Minibinder designs against a Thioalkalivibrio FkbM domain protein

The target was the methyltransferase FkbM domain-containing protein from Thioalkalivibrio.

Target sequence: MALNRAFYLRATATGHRFDHVAEVGVYHPETSNVHDFILDGIRATLVEPEPASVELIRAYFQGRSNVELHACALCDFDGEVKLLYRGSSTHVATLDSSPALVNDGSGRDEAQAFTAPCTRFSTIDDGSIDLLSVDTEGSEWFVLKHMTSRPTIISVETHGGAYTNPYLREIRHWMERNGYTIWYKDRSDSVYVRRGEIAVTPLDRLRVWGMDARIRAGALAKRMKQWIRGGAGARSGRGREAG

Starting binder sequence: MSKKKRLREELKEEAREESEIFIEQVKNGDPENGPELIQAARAVYEAYIASVDAIFDEDDDEDEEEEE

Co-folded model of the target and the binder:
């Protein structure tokens, strides 16, 4: 996986000061969206349920007093949750869609399963988080739903290839209700800023519109290819319809 | 009109409406950079329309030429 520093570079270029960053869904510490903030000595809260990833994170940031790691998933309840692991992708087993399921076509039964403790984000979130990155492979809504902080910047995985976050509507409504506006998008993430704290320029809005157009076209192309190929064997029992 | 032809036209009409709204916002909000932003917005719109057309044209071609 390629290192992506764009989130850090864009955030620091605003001149806004961040005192407490958080990432939910870390996986590998070197590719963390908050990696460089941690190296700058900024307080960081990390949440990661997968045991091997937890061990990597602990080892990588060993000796740093500014990092707090919670080895759990974030859900609607306190307890345990079954998770599915496919290489770099970990998602809640009860989800109907995730980037791995949508993009590579693997079924649920082919994934490795593990159990992790889970809790609501409100148990961890002390209200002081001012920058947040969420990539939980389809369960991002449950992180936002229970958040008590109102970070200046929030990054959320919303798309990728044919994948669209199954809770995109809830996420967009939550953002609107809580005073957030889209700042930029890339191939997988939508990055929001709190109105009045970071300026969103006309050029920013043009770039978001252009990226949305590219995402819609790409998703249409992939779904049409899947429709054509899959329709020969899977579409409503008949295959192609006359147009 | 077929469902596929209707979808194609709906996607293009939606994009046209979105582009017109964005262009009006630029005209009202940024007179110094407005002409360049408007030109860029039209380019984005035209590229999207071309992509939609290419996708639907490719699908039609494959349906008609599957026998080869």
């Amino acid at each position: 996986m390629a290192l992506n520093r764009a989130f850090y570079l864009r955030a620091t270029a605003t001149g806004h000061r961040f005192d407490h960053v958080a990432e939910v869904g870390v996986y590998h510490p070197e590719t963390s969206n908050v990696h460089d903030f941690i190296l700058d000595g900024i307080r960081a809260t990390l949440v990661e349920p997968e045991p091997a990833s937890v061990e990597l994170i602990r080892a990588y940031f060993q000796g740093r007093s500014n990092v707090e790691l919670h080895a759990c998933a974030l859900c609607d309840f306190d307890g345990e949750v079954k998770l599915l692991y496919r290489g770099s992708s970990t998602h809640v087993a009860t989800l109907d869609s995730s980037p791995a399921l949508v993009n590579d076509g693997s079924g649920r039964d082919e994934a490795q399963a593990f159990t992790a403790p889970c809790t609501r984000f409100s148990t961890i979130d002390d209200g002081s988080i001012d920058l947040l990155s969420v990539d939980t492979e389809g369960s991002e809504w449950f992180v936002l739903k229970h958040m008590t902080s109102r970070p200046t910047i929030i990054s959320v995985e919303t798309h990728g290839g044919a994948y669209t976050n199954p809770y995109l509507r809830e996420i967009r409504h939550w953002m609107e209700r809580n005073g957030y506006t889209i700042w930029y998008k890339d191939r997988s993430d939508s990055v929001y800023v709190r109105r009045g704290e970071i300026a969103v320029t006309p050029l920013d809005r043009l770039r978001v519109w252009g990226m949305d157009a590219r995402i819609r076209a790409g998703a249409l192309a992939k779904r049409m290819k899947q429709w054509i190929r899959g329709g020969a064997g899977a579409r409503s029992g008949r295959g192609r319809e006359a147009g | 009109m077929s469902k596929k032809k209707r979808l194609r036209e709906e996607l293009k009409e939606e994009a046209r409406e979105e582009s017109e709204i964005f262009i009006e916002q630029v005209k009202n909000g940024d007179p110094e950079n407005g002409p360049e932003l408007i030109q860029a917005a039209r380019a984005v719109y035209e590229a999207y329309i071309a992509s939609v057309d290419a996708i639907f044209d490719e699908d039609d071609d494959e349906d008609e030429e599957e026998e080869e």

All structures and binding outcomes described here were predicted computationally, and none was measured.

The first design, with the binder changes K5→E, D30→G and E62→V, was worth a look because it impaired predicted binding. The changes lay in the first helix, the loop and the second helix, respectively. Neither sequence could be placed reliably on the target, so contacts offered no explanation. The starting binder remained the parent sequence.

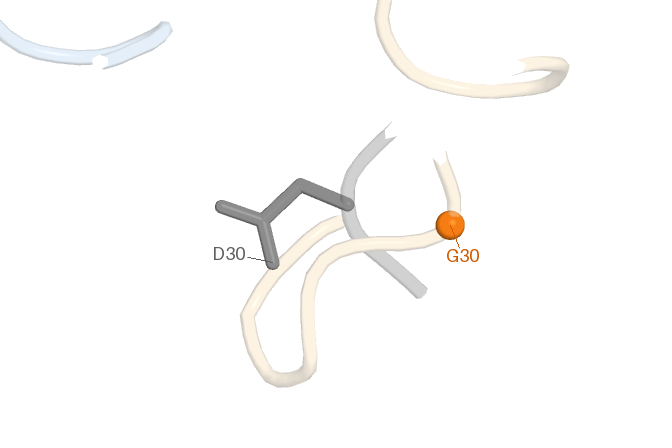
D30→G with the old binder overlaid on the new pose, the old side chain gray and the new residue orange; target residues, blue in other close-ups, are too distant to appear. These views use one predicted model apiece and draw its polar contacts as dashes; the description keeps to bonds found in a majority of the models.

For this binder, K3→P, L7→E and F22→H, all in the first helix, helped predicted binding. A defined binding mode emerged, with E7 forming a salt bridge to target R223 and H22 resting against target L206 and W209. P3 made no lasting contact. A complementary charge and a compact polar ring may have helped position the helix, although no change was tested alone. All three entered the parent sequence.

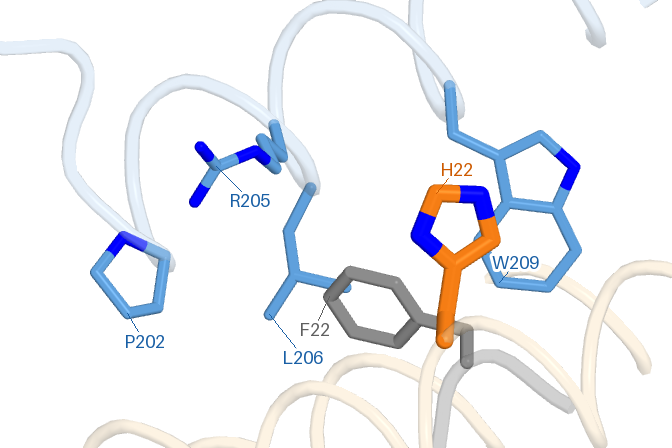
F22→H with target P202, R205, L206 and W209.

A40→F and D59→H, in the second helix, greatly improved predicted binding. A40 had only grazed target L206, whereas F40 lay against both L203 and L206. H59 met target M224 and I228, as the aspartate had. Elsewhere, binder K4 reached target M224, and binder D30 left target P202. The phenylalanine plausibly covered exposed leucines while the histidine removed a negative charge from nonpolar surroundings, but their shares of the gain were unknown. Both were carried forward.

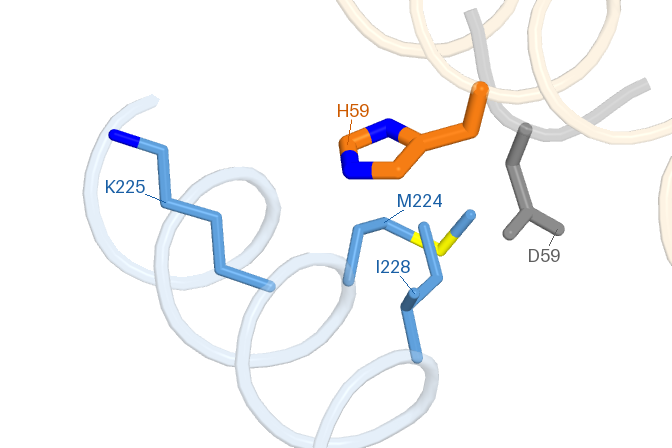
D59→H with target M224, K225 and I228.

K4→A and S19→L, in the first helix, brought a gain in predicted complex formation. K4 had been lying against target M224 and W227, and alanine gave up those contacts. L19 met target W209 as serine had, and binder D30 returned to target P202. Leucine offers an indole ring more nonpolar surface than serine does, which may have helped, as may removing a lysine near an arginine-rich target helix. Both changes joined the parent sequence.

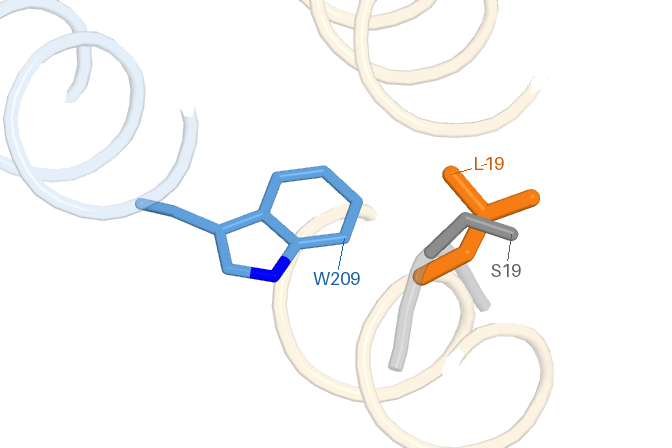
S19→L with target W209.

H22→W in the first helix and E66→Q near the C-terminus deserved attention because they sharply impaired modelled binding. W22 kept the histidine's contacts with target L206 and W209 and added R205, while Q66 reached target R235 from a previously unengaged position. Binder F40 gained target R207, but binder D30 lost target P202 and binder A41 lost target L206. The larger ring may have shifted this end of the interface. Neither change was kept.

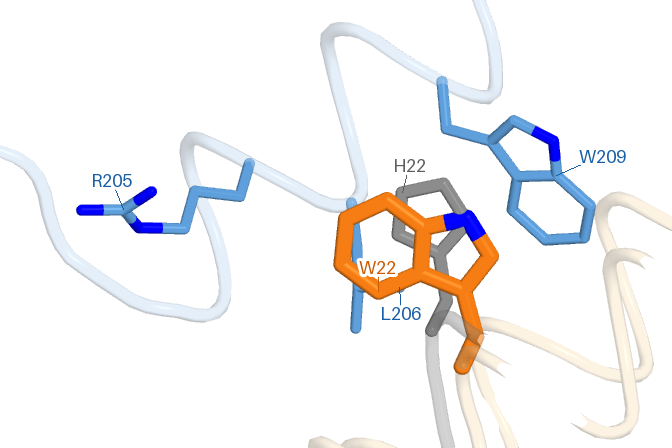
H22→W with target R205, L206 and W209.

In the second helix, V52→W and E62→Y severely hindered predicted binding. V52 had brushed target L220, and E62 had rested on target I228, but the variant had no dependable placement. One possibility was that the light contact at position 52 did not mean there was room for tryptophan, though the tyrosine could also have contributed. The parent sequence stood.

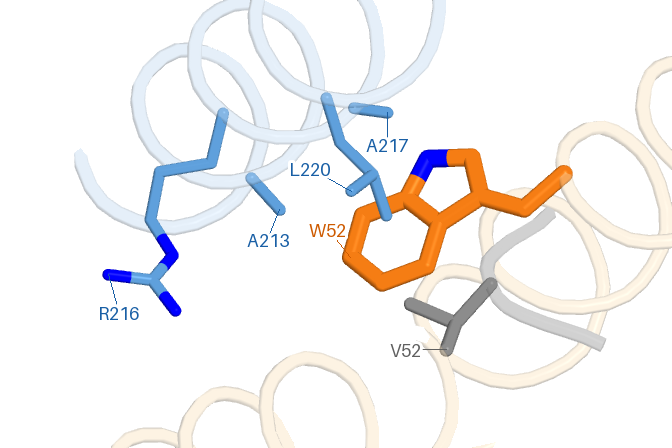
V52→W with target A213, R216, A217 and L220.

L19→N, H59→Y and E66→K weakened predicted binding. N19 still touched target W209, Y59 retained target M224, W227 and I228, and K66 added a hydrogen bond to the backbone of target I228. The contacts alone did not explain the decline, although a polar amide may have suited the tryptophan less well than leucine did. The changes were dropped.

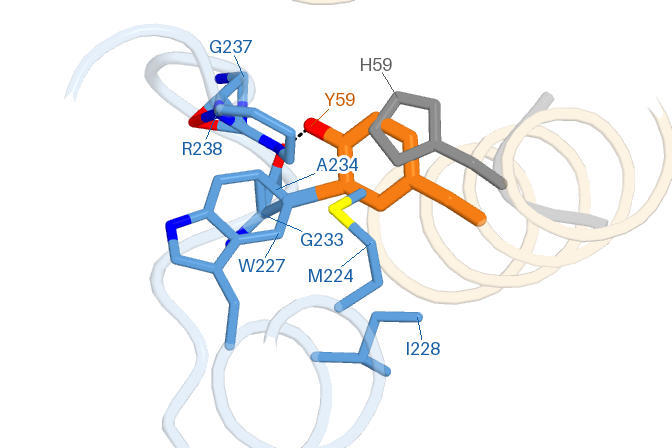
H59→Y with target M224, W227, I228, G233, A234, G237 and R238.

G29→L, at the end of the first helix, and Y45→F, in the second, made no appreciable difference to predicted complex formation. Before and after, position 29 only skimmed target P202 and position 45 only skimmed target W209. Both seemed too peripheral for added bulk or a missing hydroxyl to matter, and neither change was adopted.

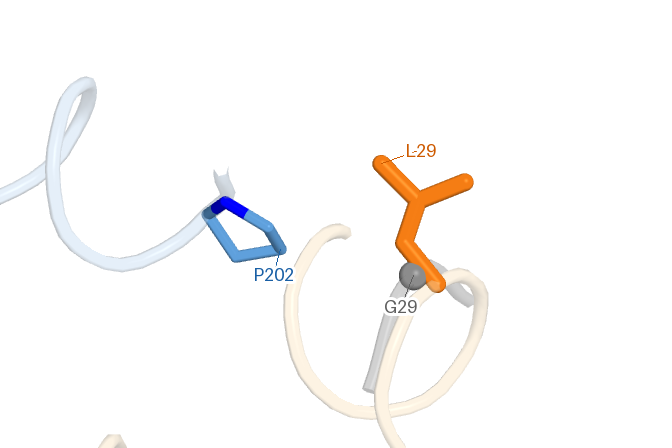
G29→L with target P202.

L19→I, F40→Y and H59→L were notable for strongly impairing predicted binding. I19 stayed on target W209 and Y40 on target L206, but L59 held only target I228, losing M224 and W227. Binder H22 gained target R205, while binder D30, L37 and V44 lost target P202, L206 and G210, respectively. Leucine may have been a poor substitute for a flat ring at position 59, but either accompanying change could have disturbed the packing near the loop. None was retained.

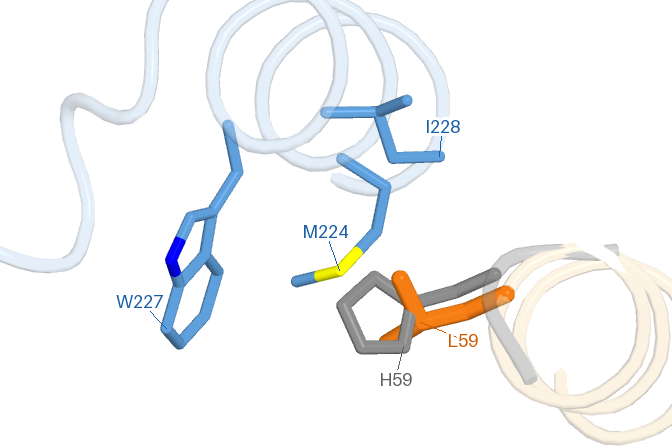
H59→L with target M224, W227 and I228.

For this binder, I55→W and D63→W in the second helix hindered modelled binding. W55 kept the isoleucine's contacts with target L220, A221 and M224 and added a hydrogen bond to the L220 backbone. Position 63 traded a glancing contact with target W227 for packing against M224. Binder F56, however, lost target L220, suggesting that the new rings displaced existing packing. The parent sequence was unchanged.

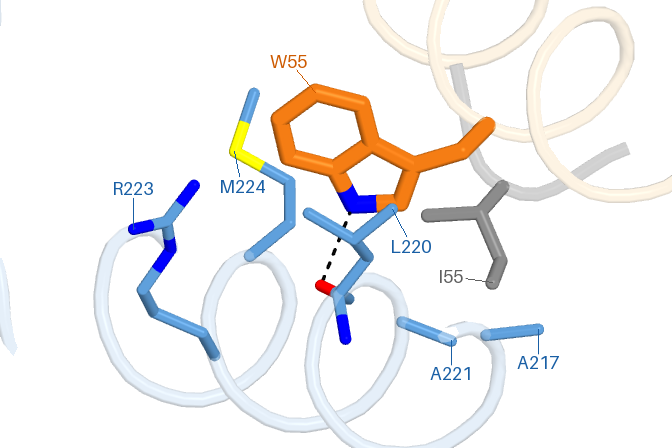
I55→W with target A217, L220, A221, R223 and M224.

G29→L and E62→V had essentially no effect on predicted binding. L29 again only grazed target P202, and valine lay against target I228 as glutamate had. That contact therefore seemed not to require a charge. Neither change was carried forward.

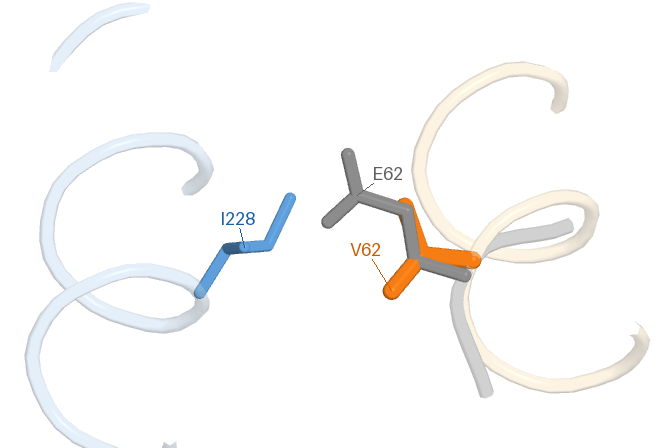
E62→V with target I228.

E18→M in the first helix, with Y48→F and S51→T in the second, left predicted complex formation about the same. M18 still lay against target W209 but lost the glutamate's hydrogen bond to it and its salt bridge to target R216. Binder E14 paired with that arginine instead, possibly compensating. F48 covered target A213 and A217 as tyrosine had, suggesting that the hydroxyl was dispensable, and position 51 remained at the fringe of A217. Binder H22 and F40 gained target R205 and R207, respectively, while binder A41 lost target L206. The parent sequence was retained.

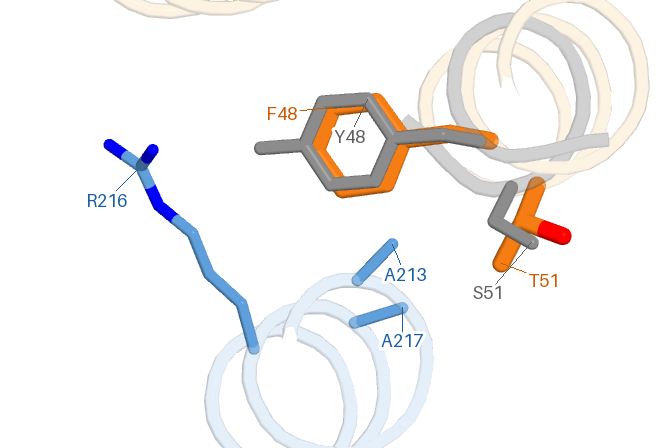
Y48→F and S51→T with target A213, R216 and A217.

E7→D, L19→H and Y48→W merited a look because they greatly impaired predicted binding. In the parent sequence, E7 had paired with target R223, L19 had met target W209, and Y48 had covered target A213 and A217. The variant could not be positioned with confidence. A shorter acid, a more polar neighbor for the tryptophan or a wider ring over the alanines could each have been responsible, and all were discarded.

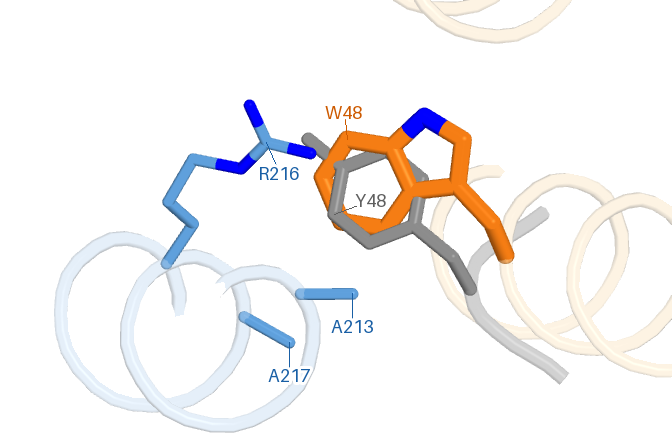
Y48→W overlaid on the parent's pose, with target A213, R216 and A217.

For this binder, E18→F and F40→W hindered predicted binding by a wide margin. E18 had engaged target W209 and R216, and F40 had rested on target L206, but no reliable complex emerged after the changes. Phenylalanine cannot make the glutamate's polar bonds. Neither could the methionine tolerated earlier, however, so rigid bulk at one or both positions seemed a likelier cause. The parent sequence stayed in place.

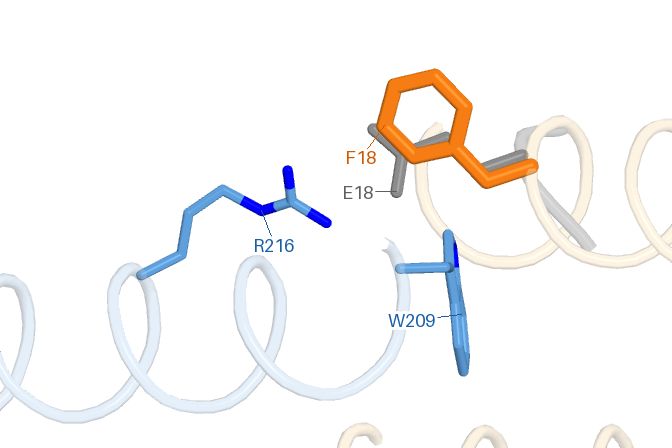
E18→F with target W209 and R216.

V44→I and E66→L, in the second helix, had no clear effect on modelled binding. I44 kept the valine's contacts with target W209 and G210 and extended to L206, while position 66 still had no consistent partner. The extra carbon at position 44 was apparently accommodated without benefit, and neither change was taken up.

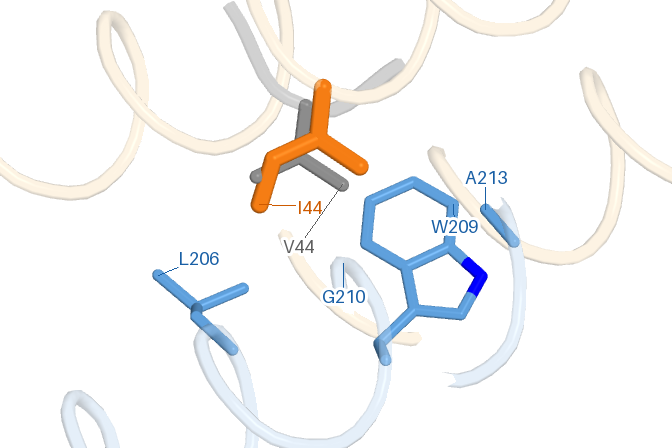
V44→I with target L206, W209, G210 and A213.

V26→I and K27→E, in the first helix, produced no real difference in predicted complex formation. V26 had lightly touched target P202 and L206, and I26 settled more fully against L206. Binder F40 gained target R207, and position 27 stayed unengaged with either charge. Target L206 was already well covered, perhaps leaving little to gain. The parent sequence was kept.

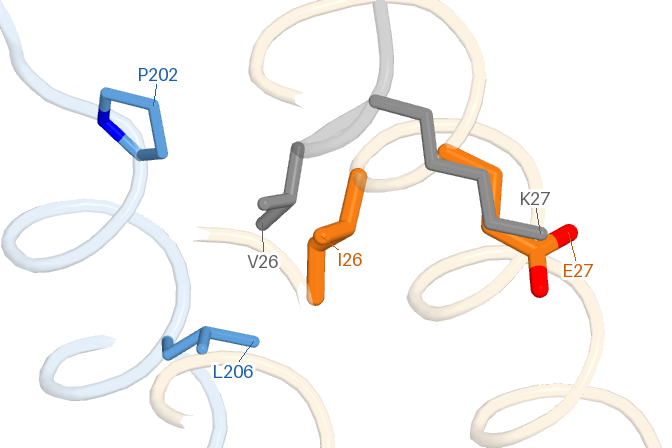
V26→I and K27→E with target P202 and L206.

E18→Y, A41→Y and E62→F were of interest because they severely impaired predicted binding. E18 had bonded to target W209 and R216, A41 had sat against target L206, and E62 against target I228. With aromatic rings at these positions, the binder no longer had a trustworthy placement. Crowding was a plausible cause, though it could not be traced to one change, and the design was set aside.

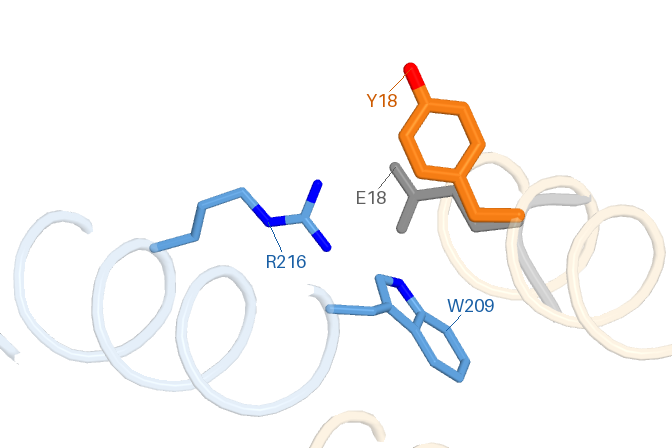
E18→Y overlaid on the parent's pose, with target W209 and R216.

The best design overall was the fourth, carrying K3→P, K4→A, L7→E, S19→L, F22→H, A40→F and D59→H. It had a confidently modelled interface and was predicted to bind far better than the starting binder.

Final binder sequence: MSPAKREREELKEEAREELEIHIEQVKNGDPENGPELIQFARAVYEAYIASVDAIFDEHDDEDEEEEE

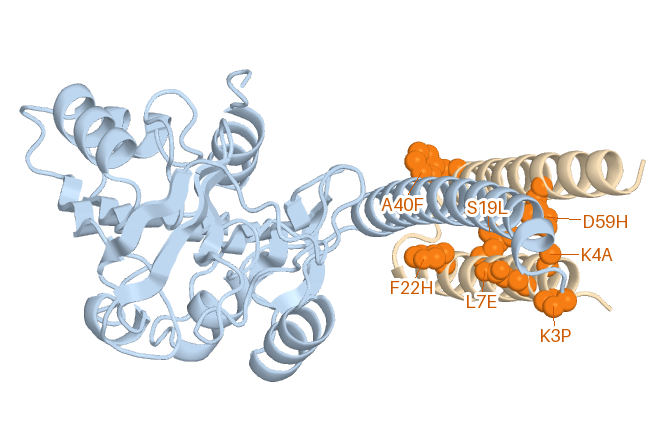
The whole final complex, with the target pale blue, the binder pale orange and side chains that differ from the start shown as orange spheres.

The predictions favored a binder that covered the largely nonpolar helical surface from target P202 to I228 and offered acids to the flanking arginines. On the binder's first helix, that meant glutamate at position 7 for target R223, leucine at 11 for target L220, leucine at 19 for target W209, and a compact histidine at 22 for target L206 and W209. Binder E18 engaged target W209 and R216, although methionine was tolerated in a design where binder E14 supplied the salt bridge. In the loop, binder D30 met target P202.

On the second helix, the favored side chains were mostly nonpolar. Binder L37, F40 and the small A41 surrounded target L206, valine or isoleucine at 44 lay over target W209 and G210, and tyrosine or phenylalanine at 48 covered target A213 and A217. Binder I55 and F56 met target L220 and M224, and the ring of binder H59 spanned target M224, W227 and I228. Glutamate or valine served at 62.

The predictions argued against adding large aromatic side chains to this arrangement. Designs with tryptophan at binder positions 22, 40, 48, 52, 55 or 63, or with phenylalanine or tyrosine among positions 18, 41 and 62, all fared worse, as did those that replaced L19 or H59 or shortened E7. Each of those changes came with others, so these were cautions about combinations. Extra contacts alone did not reliably improve predicted binding, and preserving the existing fit appeared to matter more.